# Fitting a minibinder to a Nocardiaceae polyketide cyclase

The binder covers a largely hydrophobic surface, formed by a helical stretch of the target, neighbouring strand residues and several glycine-containing loops. The target is a Nocardiaceae protein of the polyketide cyclase / dehydrase and lipid transport family.

Target sequence: MIHVRHSAIAAVPIHVAFAYIDDYRTVPDWMFGVSEFRPIGEFDQGMESTFDAAIHIGPSTLRSRLEVTEWEQDRVITLASLDGAANSSTWEFTAHGEDKTEISVDFAYKLPGGLAGKALGLIVEPFVETAVKNTEVTLRHNLEELYAKRNR

Starting minibinder, 72 residues: SLSFEELFEVLRELAKENKNDPNGVDILKAAAAVMKEAIEKQAEENGEEDYDEYLAEFDEVFDEVLEVVKKQ

Predicted structure:
């Protein structure tokens, strides 16, 4: 598994940050390329909840099913692939006082082995790094906008 | 960065290496999506008018290699 990590501090309380990311309805508004994110089982949050996602990359649309494999209120959410190309994202939340939250993502993915996998990595690695960074930038922006509106 | 011909060769090799993988189709689809994104970005940077022709050729190669994986 190849890991891409990014961290950002959002000027919002931890329960605001966690609730936003934990709400499946928001995912298309901040997660790179996601146009649909819908529960497919009994649960729409927490451990073992599952989702069907549509992801736009260039001219292509990919579909994937995902499961929450780690969940703790105001601390961590891990979303792991059930099908498709193996990937997972772990979102960790750390409070910096009462009004700031550090949001760290660890996105893990697998490349095919051999020479073809190495050649593919030259394209995929910078693409994923940019996608993860842009996700964190959008997430911080959306959270701070949401929280500013709430306090008006 | 890779040339268009190098991308086609990588795609063919990925199909051969993953023809017995139960996730082979999905692996190819994900790889192809990122490759097509790279083709579009390179064409935009170079101002190339014929990148639609390269995307069409890419799709033909992808359809061929996808059949190899599906027949397993």
């Amino acid at each position: 598994m190849i890991h891409v990590r990014h961290s950002a501090i959002a000027a919002v309380p931890i329960h605001v940050a966690f609730a936003y990311i934990d709400d499946y309805r928001t995912v298309p508004d901040w997660m790179f390329g996601v146009s649909e994110f819908r529960p497919i089982g009994e649960f729409d949050q927490g451990m073992e909840s599952t989702f069907d996602a549509a992801i736009h990359i260039g001219p292509s649309t990919l579909r994937s099913r995902l499961e929450v494999t780690e969940w703790e209120q105001d601390r961590v959410i891990t979303l792991a692939s059930l099908d498709g190309a193996a990937n997972s994202s772990t979102w960790e939340f750390t409070a910096h006082g009462e009004d700031k939250t550090e949001i760290s993502v660890d996105f893990a993915y697998k490349l095919p082995g051999g020479l073809a996998g190495k050649a593919l990595g030259l394209i995929v690695e910078p693409f994923v790094e940019t996608a993860v960074k842009n996700t964190e930038v959008t997430l911080r922006h959306n959270l701070e906008e949401l929280y500013a509106k709430r306090n008006r | 960065s890779l040339s268009f011909e190098e991308l086609f060769e990588v795609l063919r090799e990925l199909a051969k290496e993953n023809k017995n993988d139960p996730n082979g189709v999905d692996i190819l689809k994900a790889a192809a999506a990122v490759m097509k994104e790279a083709i579009e970005k390179q064409a935009e940077e170079n101002g190339e008018e014929d990148y639609d022709e390269y995307l069409a050729e890419f799709d033909e190669v992808f359809d061929e290699v996808l059949e190899v994986v599906k027949k397993q």

The binder's first helix lies by target Pro112 and Ala116. Its second helix touches target Leu120, Ile123, Val124 and Phe127 on one side, and Ile57, Gly58, Pro59 and Leu62 on the other.

Every structure and binding outcome here comes from prediction, not measurement. Each trial alters the incumbent, the best design so far, and its changes are kept only if it comes out ahead.

## The first helix and the interface rim

Trial 1. What does E17L+E40V do by making a glutamate in each of the first two helices hydrophobic?

Result: The variant is predicted to bind far worse. Binder Glu17 originally grazes target Gly113 and Ala116, while Glu40 rests on target Pro59. The variant cannot be placed reliably, so there are no new contacts to explain the loss.

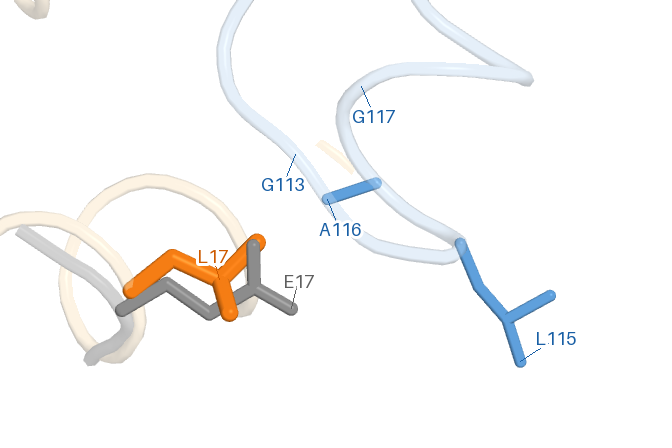
E17L overlaid on the earlier pose near target Gly113 and Ala116, with the old side chain gray, the new one orange and target residues blue. Here and below, any dashes link polar atoms that lie close in one sampled model; the text counts only contacts that most of the models share.

Trial 2. How does V10A+E17M, confined to the first helix, fare?

Result: It comes out behind in the prediction. The binder sits differently: position 10 trades target Ala116 for Leu115, and Met17 reaches target Pro112. Either the smaller alanine or the newly hydrophobic position 17 could encourage this rearrangement.

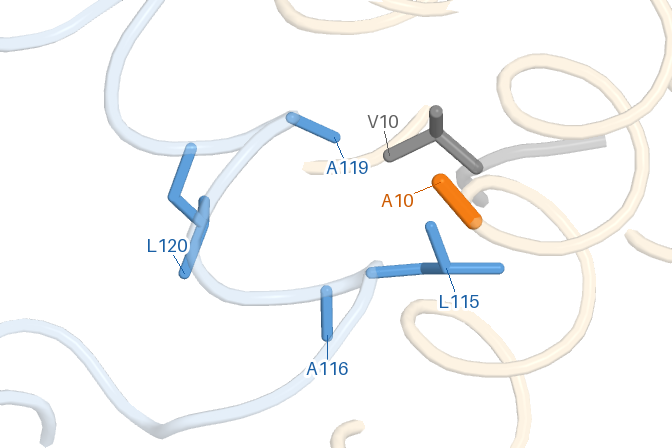
V10A beside target Leu115, Ala116, Ala119 and Leu120.

Trial 3. What follows from L14P+E40F?

Result: A much weaker binder is expected. Binder Leu14 sits against target Pro112 and Ala116 in the incumbent, and Glu40 against Pro59, but the variant has no dependable pose. Proline lacks the backbone NH that helices use for hydrogen bonding and may disrupt the first helix, although Phe40 could also contribute.

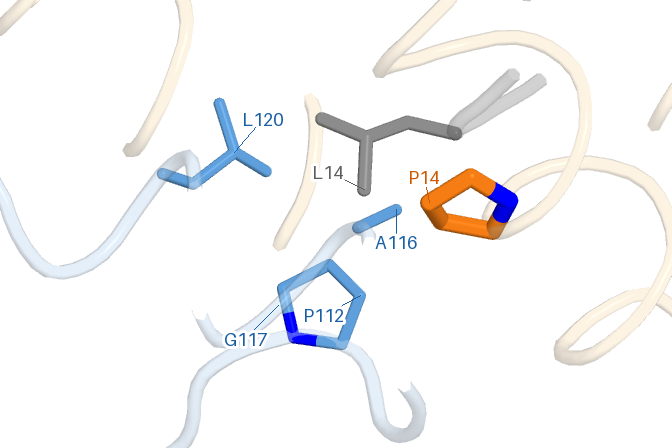
L14P near target Pro112, Ala116 and Leu120.

Trial 4. How does L2F+E37A, in the opening loop and second helix, compare?

Result: It is predicted to bind better and becomes the incumbent. Binder position 37 moves from target Gly58 and Phe127 to Ile57, while position 2 lets go of target Ala119 and Ile123. Binder Leu14 gains target Leu120, and Val34 loses target Ile123. Removing a charge from hydrophobic surroundings plausibly helps, but neither change is tested alone.

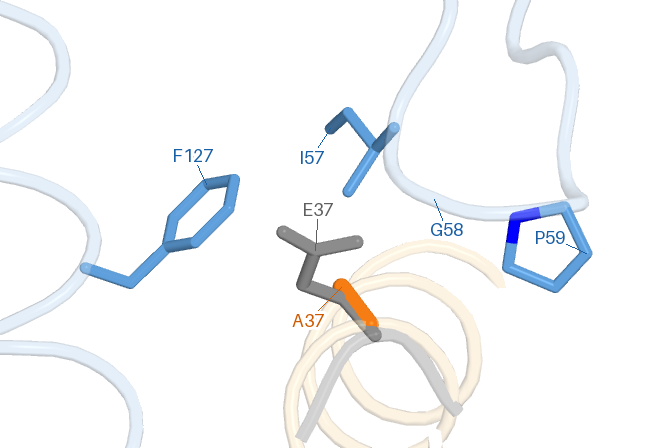
E37A among target Ile57, Gly58, Pro59 and Phe127.

## Around the target's Pro59 and Gly84 loops

Trial 5. What is the effect of K36E+V61A?

Result: The pair is predicted to diminish binding. Binder position 36 stays on target Pro59 despite its reversed charge, but Glu40 leaves that proline, and Ala37 switches from target Ile57 to Phe127. Glu36 may repel Glu40, one helical turn away. Binder position 61, in the third helix, has no lasting target contact either way, so any effect there is probably indirect.

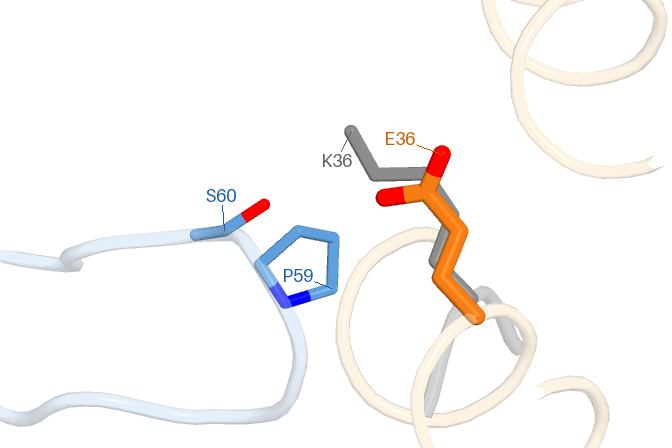
K36E beside target Pro59 and Ser60.

Trial 6. What happens when D26K+A33V reverses a charge and adds a branch in the second helix?

Result: The design falls far behind in the prediction. Binder position 26 still meets target Gly84, while position 33 keeps target Ile57 but exchanges Leu62 for Ser60. Binder Leu55 gains target Pro59, yet Leu14 and Val34 lose target Leu120 and Phe127, respectively. Valine may be too bulky here, though the charge reversal could matter too.

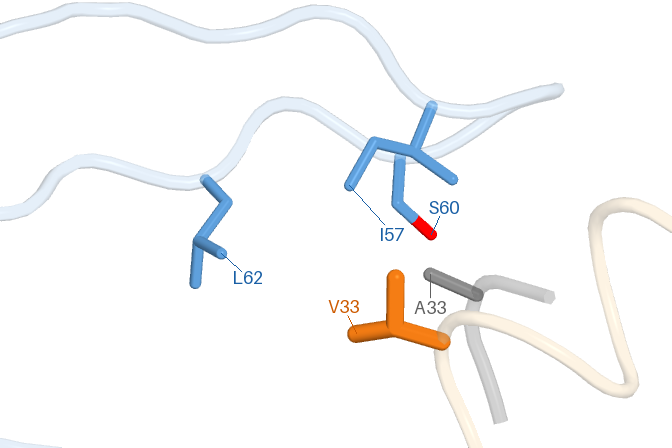
A33V with target Ile57, Ser60 and Leu62.

Trial 7. Where does V10I+E40T leave the design?

Result: Predicted binding is about level, so the incumbent stays. Binder Val10 only brushes target Ala116, Ala119 and Leu120, whereas Ile10 settles on Ala119. Thr40 touches target Pro59 more lightly than Glu40 does. Binder Val34 regains target Ile123 as Leu14 loses Leu120, so small gains and losses may cancel.

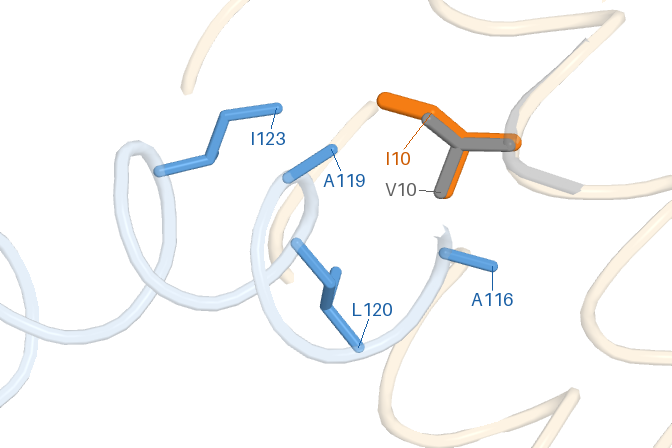
V10I near target Ala116, Ala119, Leu120 and Ile123.

Trial 8. What comes of A33S+E40D, which adds a hydroxyl and shortens an acid?

Result: It is expected to be a far weaker binder. Binder Ala33 nestles against target Ile57 and Leu62 in the incumbent, with Glu40 on Pro59, but no reliable placement emerges for the variant. Burying a hydroxyl without a hydrogen-bond partner is costly, and both new residues favor helices less than the old ones; either effect may contribute.

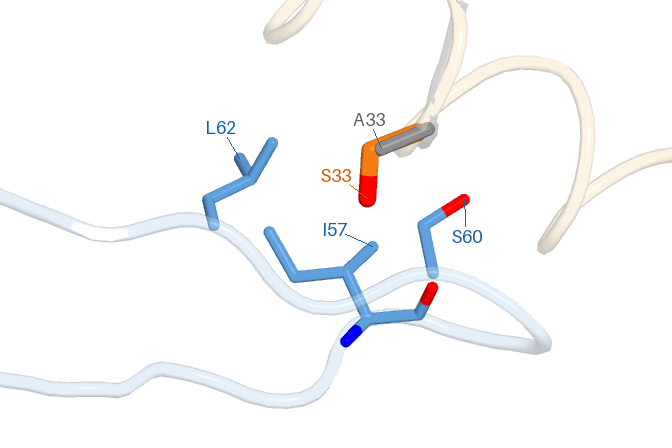
A33S overlaid on the earlier pose beside target Ile57, Ser60 and Leu62.

Trial 9. How does the binder respond to N23Y+M35V?

Result: It is predicted to bind much worse. In a binder loop, Asn23 skims target Gly84, whereas Tyr23 lies against both Asp83 and Gly84. Binder Phe2 also gains target Leu122. However, Met35 rests on target Leu120, and the shorter Val35 only just reaches Leu120 and Ile123. Looser hydrophobic packing may outweigh the additions, but the tyrosine cannot be ruled out as the cause.

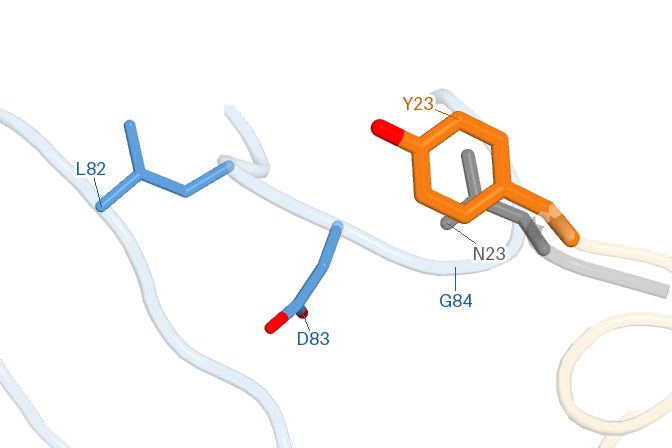
N23Y next to target Leu82, Asp83 and Gly84.

Trial 10. What do the two glutamates of D26E+K36E bring?

Result: They are predicted to diminish binding sharply. Binder positions 26 and 36 keep target Gly84 and Pro59, respectively, and Glu36 adds a hydrogen bond to target Ser60. These contacts do not explain the drop, a reminder that a new hydrogen bond need not improve a design.

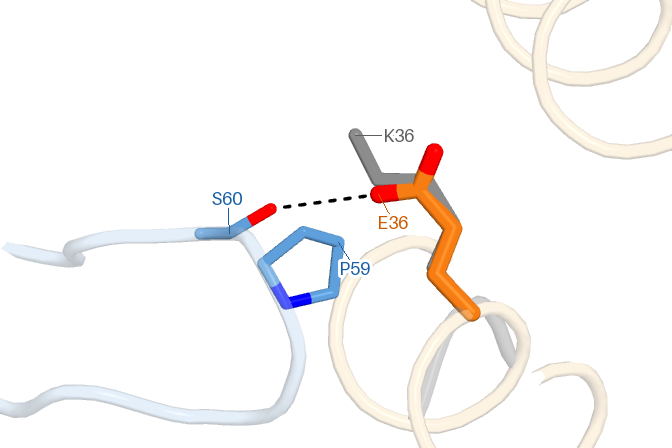
K36E with target Pro59 and Ser60.

## The hydrophobic centre and the target's helical face

Trial 11. What happens when V34F+A37W places two aromatic side chains in the second helix?

Result: The variant comes out ahead in the prediction, and both changes carry forward. Binder Phe34 keeps valine's contacts with target Val124 and Phe127 and adds Ile57. Trp37 keeps alanine's contact with target Ile57 and adds Gly58, Ile123 and Phe127. Binder Val10 and Ala38 gain target Ala116 and Ile123, respectively, while Leu14 loses target Leu120. Together, the broad rings seem to fill the hydrophobic space between the target's strand and helix.

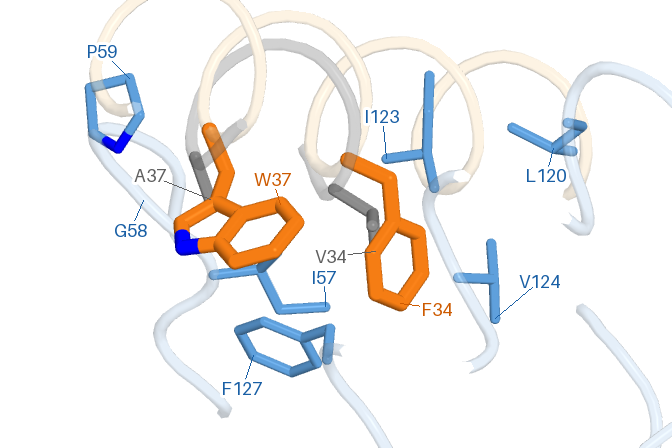
V34F+A37W among target Ile57, Gly58, Ile123, Val124 and Phe127.

Trial 12. How does L7I+A30R compare with this incumbent?

Result: It is predicted to bind far worse. Binder Leu7 and Ala30 lightly touch target Ile123 and Leu62, respectively, and the variant has no trustworthy pose. A long, charged arginine probably fits poorly beside that leucine, though the altered branching at position 7 may share the blame.

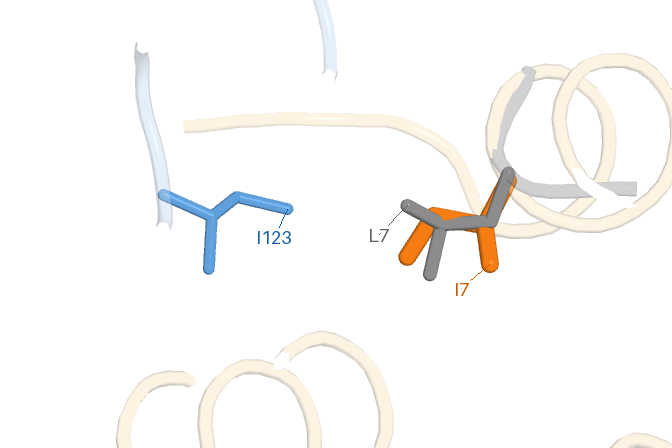
L7I overlaid on the earlier pose near target Ile123.

Trial 13. What does V10F+E17G do to the first helix's fit?

Result: Predicted binding is essentially unchanged, and neither change is kept. Binder Phe10 covers target Ala116 and Ala119 just as valine does, while Gly17 gives up faint contacts with target Gly113 and Ala116. Binder Phe2 gains target Ala119, Leu122 and Ile123, without an evident net benefit.

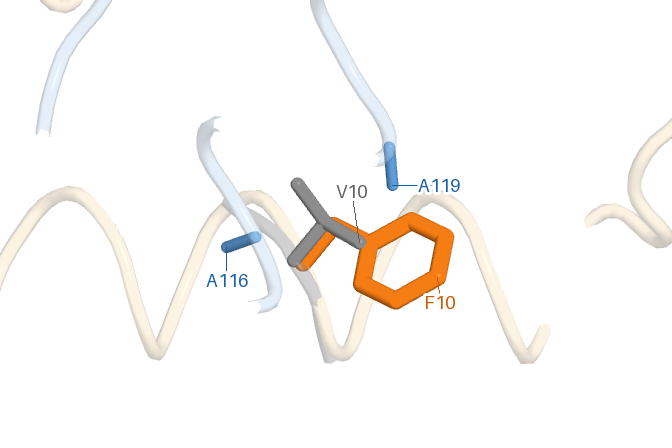
V10F beside target Ala116 and Ala119.

Trial 14. How does A33W+K36L fare, with more hydrophobic bulk facing the target's strands?

Result: It lands far behind in the prediction. The pose shifts, with binder position 33 keeping target Leu62 but swapping Ile57 for Ile55, and position 36 leaving target Pro59 for Ile57 and Leu62. Binder Phe2 gains target Ile123 and Phe127, and Leu7 gains Ile123. Meanwhile, binder Val10 and Glu13 lose target Ala116, and Ala31 loses Leu120. The tryptophan may lever the binder out of its earlier seat.

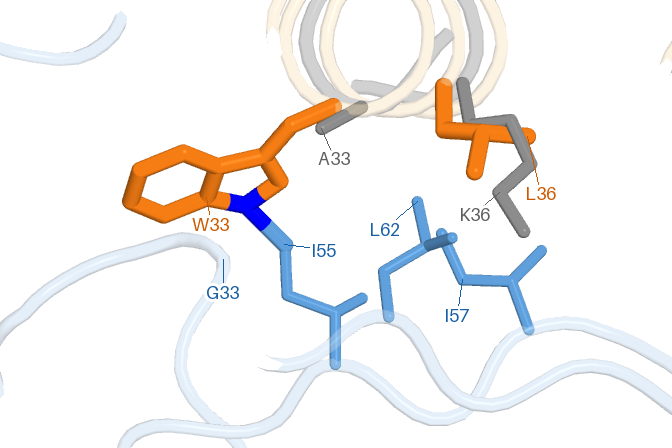
A33W+K36L near target Ile55, Ile57 and Leu62, with the old binder overlaid on the new pose.

Trial 15. What follows from F34R+A38I, one turn apart in the second helix?

Result: The variant is expected to be a much weaker binder. In the incumbent, Phe34 contacts target Ile57, Val124 and Phe127, and Ala38 contacts target Ile123. No convincing arrangement is found afterwards. Arginine would bring charge into a nonpolar patch, and isoleucine may crowd the alanine's site.

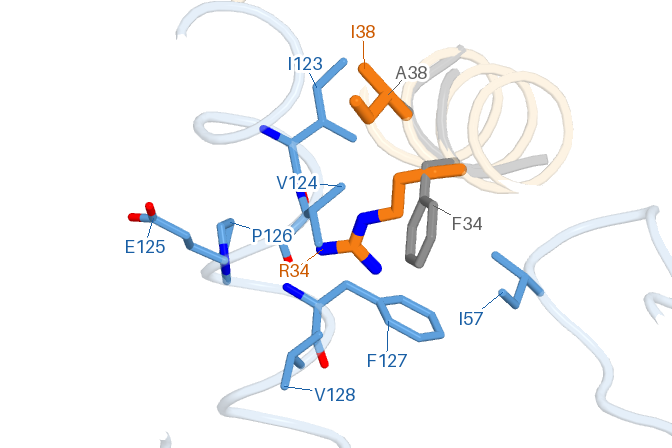
F34R+A38I overlaid on the earlier pose near target Ile57, Ile123, Val124 and Phe127.

Trial 16. What is the effect of the two isoleucines in V10I+M35I?

Result: They are predicted to boost binding, and both are kept. Binder position 10 goes from touching target Ala116 and Ala119 to Ala119 alone. Ile35, like the incumbent's methionine, only grazes target Leu120 and Ile123. Binder Glu13 loses target Ala116, while Phe2 gains target Ala119, Leu122 and Ile123. The same Phe2 contacts appear in trial 13, and V10I in trial 7, both without improvement, so the cause remains unclear.

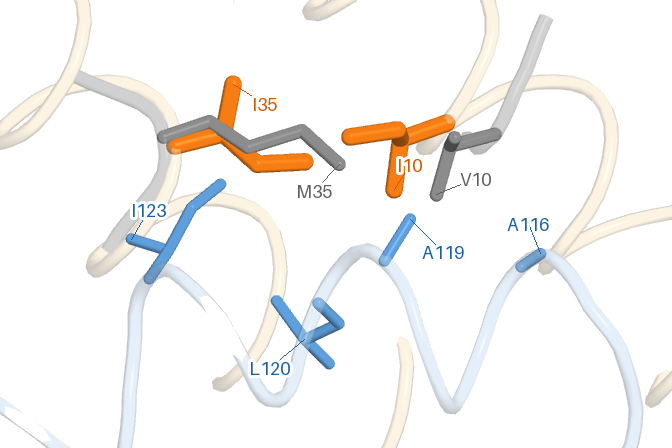
V10I+M35I with target Ala116, Ala119, Leu120 and Ile123.

## The whole interface

The best design overall comes from trial 16. It carries L2F+V10I+V34F+M35I+E37W relative to the start, is predicted to bind far better, and has a confidently modelled interface.

Final sequence: SFSFEELFEILRELAKENKNDPNGVDILKAAAAFIKWAIEKQAEENGEEDYDEYLAEFDEVFDEVLEVVKKQ

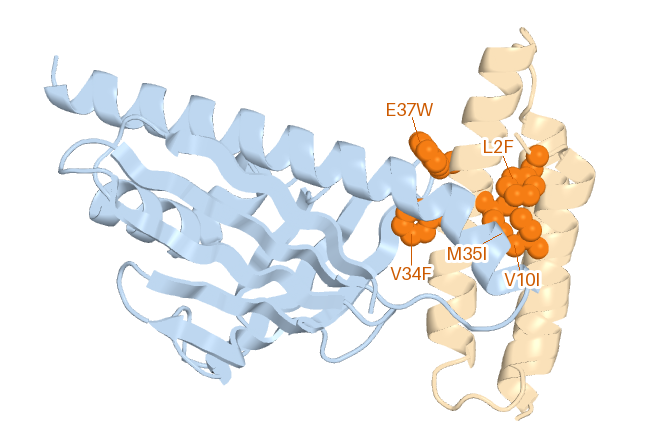
The final complex, with the target pale blue, the binder pale orange and side chains that differ from the start as orange spheres.

The predictions favor a hydrophobic centre on the binder's second helix, with aromatic Phe34 and Trp37 spanning target Ile57, Ile123, Val124 and Phe127. Small side chains surround them: binder Ala31 on target Leu120, Ala33 on Ile57 and Leu62, and Ala38 on Ile123. Nonpolar binder residues at positions 2, 7, 10, 14 and 27 cover the target's helical face and Pro112, and position 10 appears to tolerate larger hydrophobic side chains.

At the rim, the favored design retains binder Asp26 by target Gly84, and Lys36 and Glu40 by target Pro59. The predictions argue against replacing binder Ala33 with anything larger or polar, and against arginine at 30 or 34, glutamate at 36 and proline at 14. Because every trial pairs two changes, each of these single-position preferences remains an inference.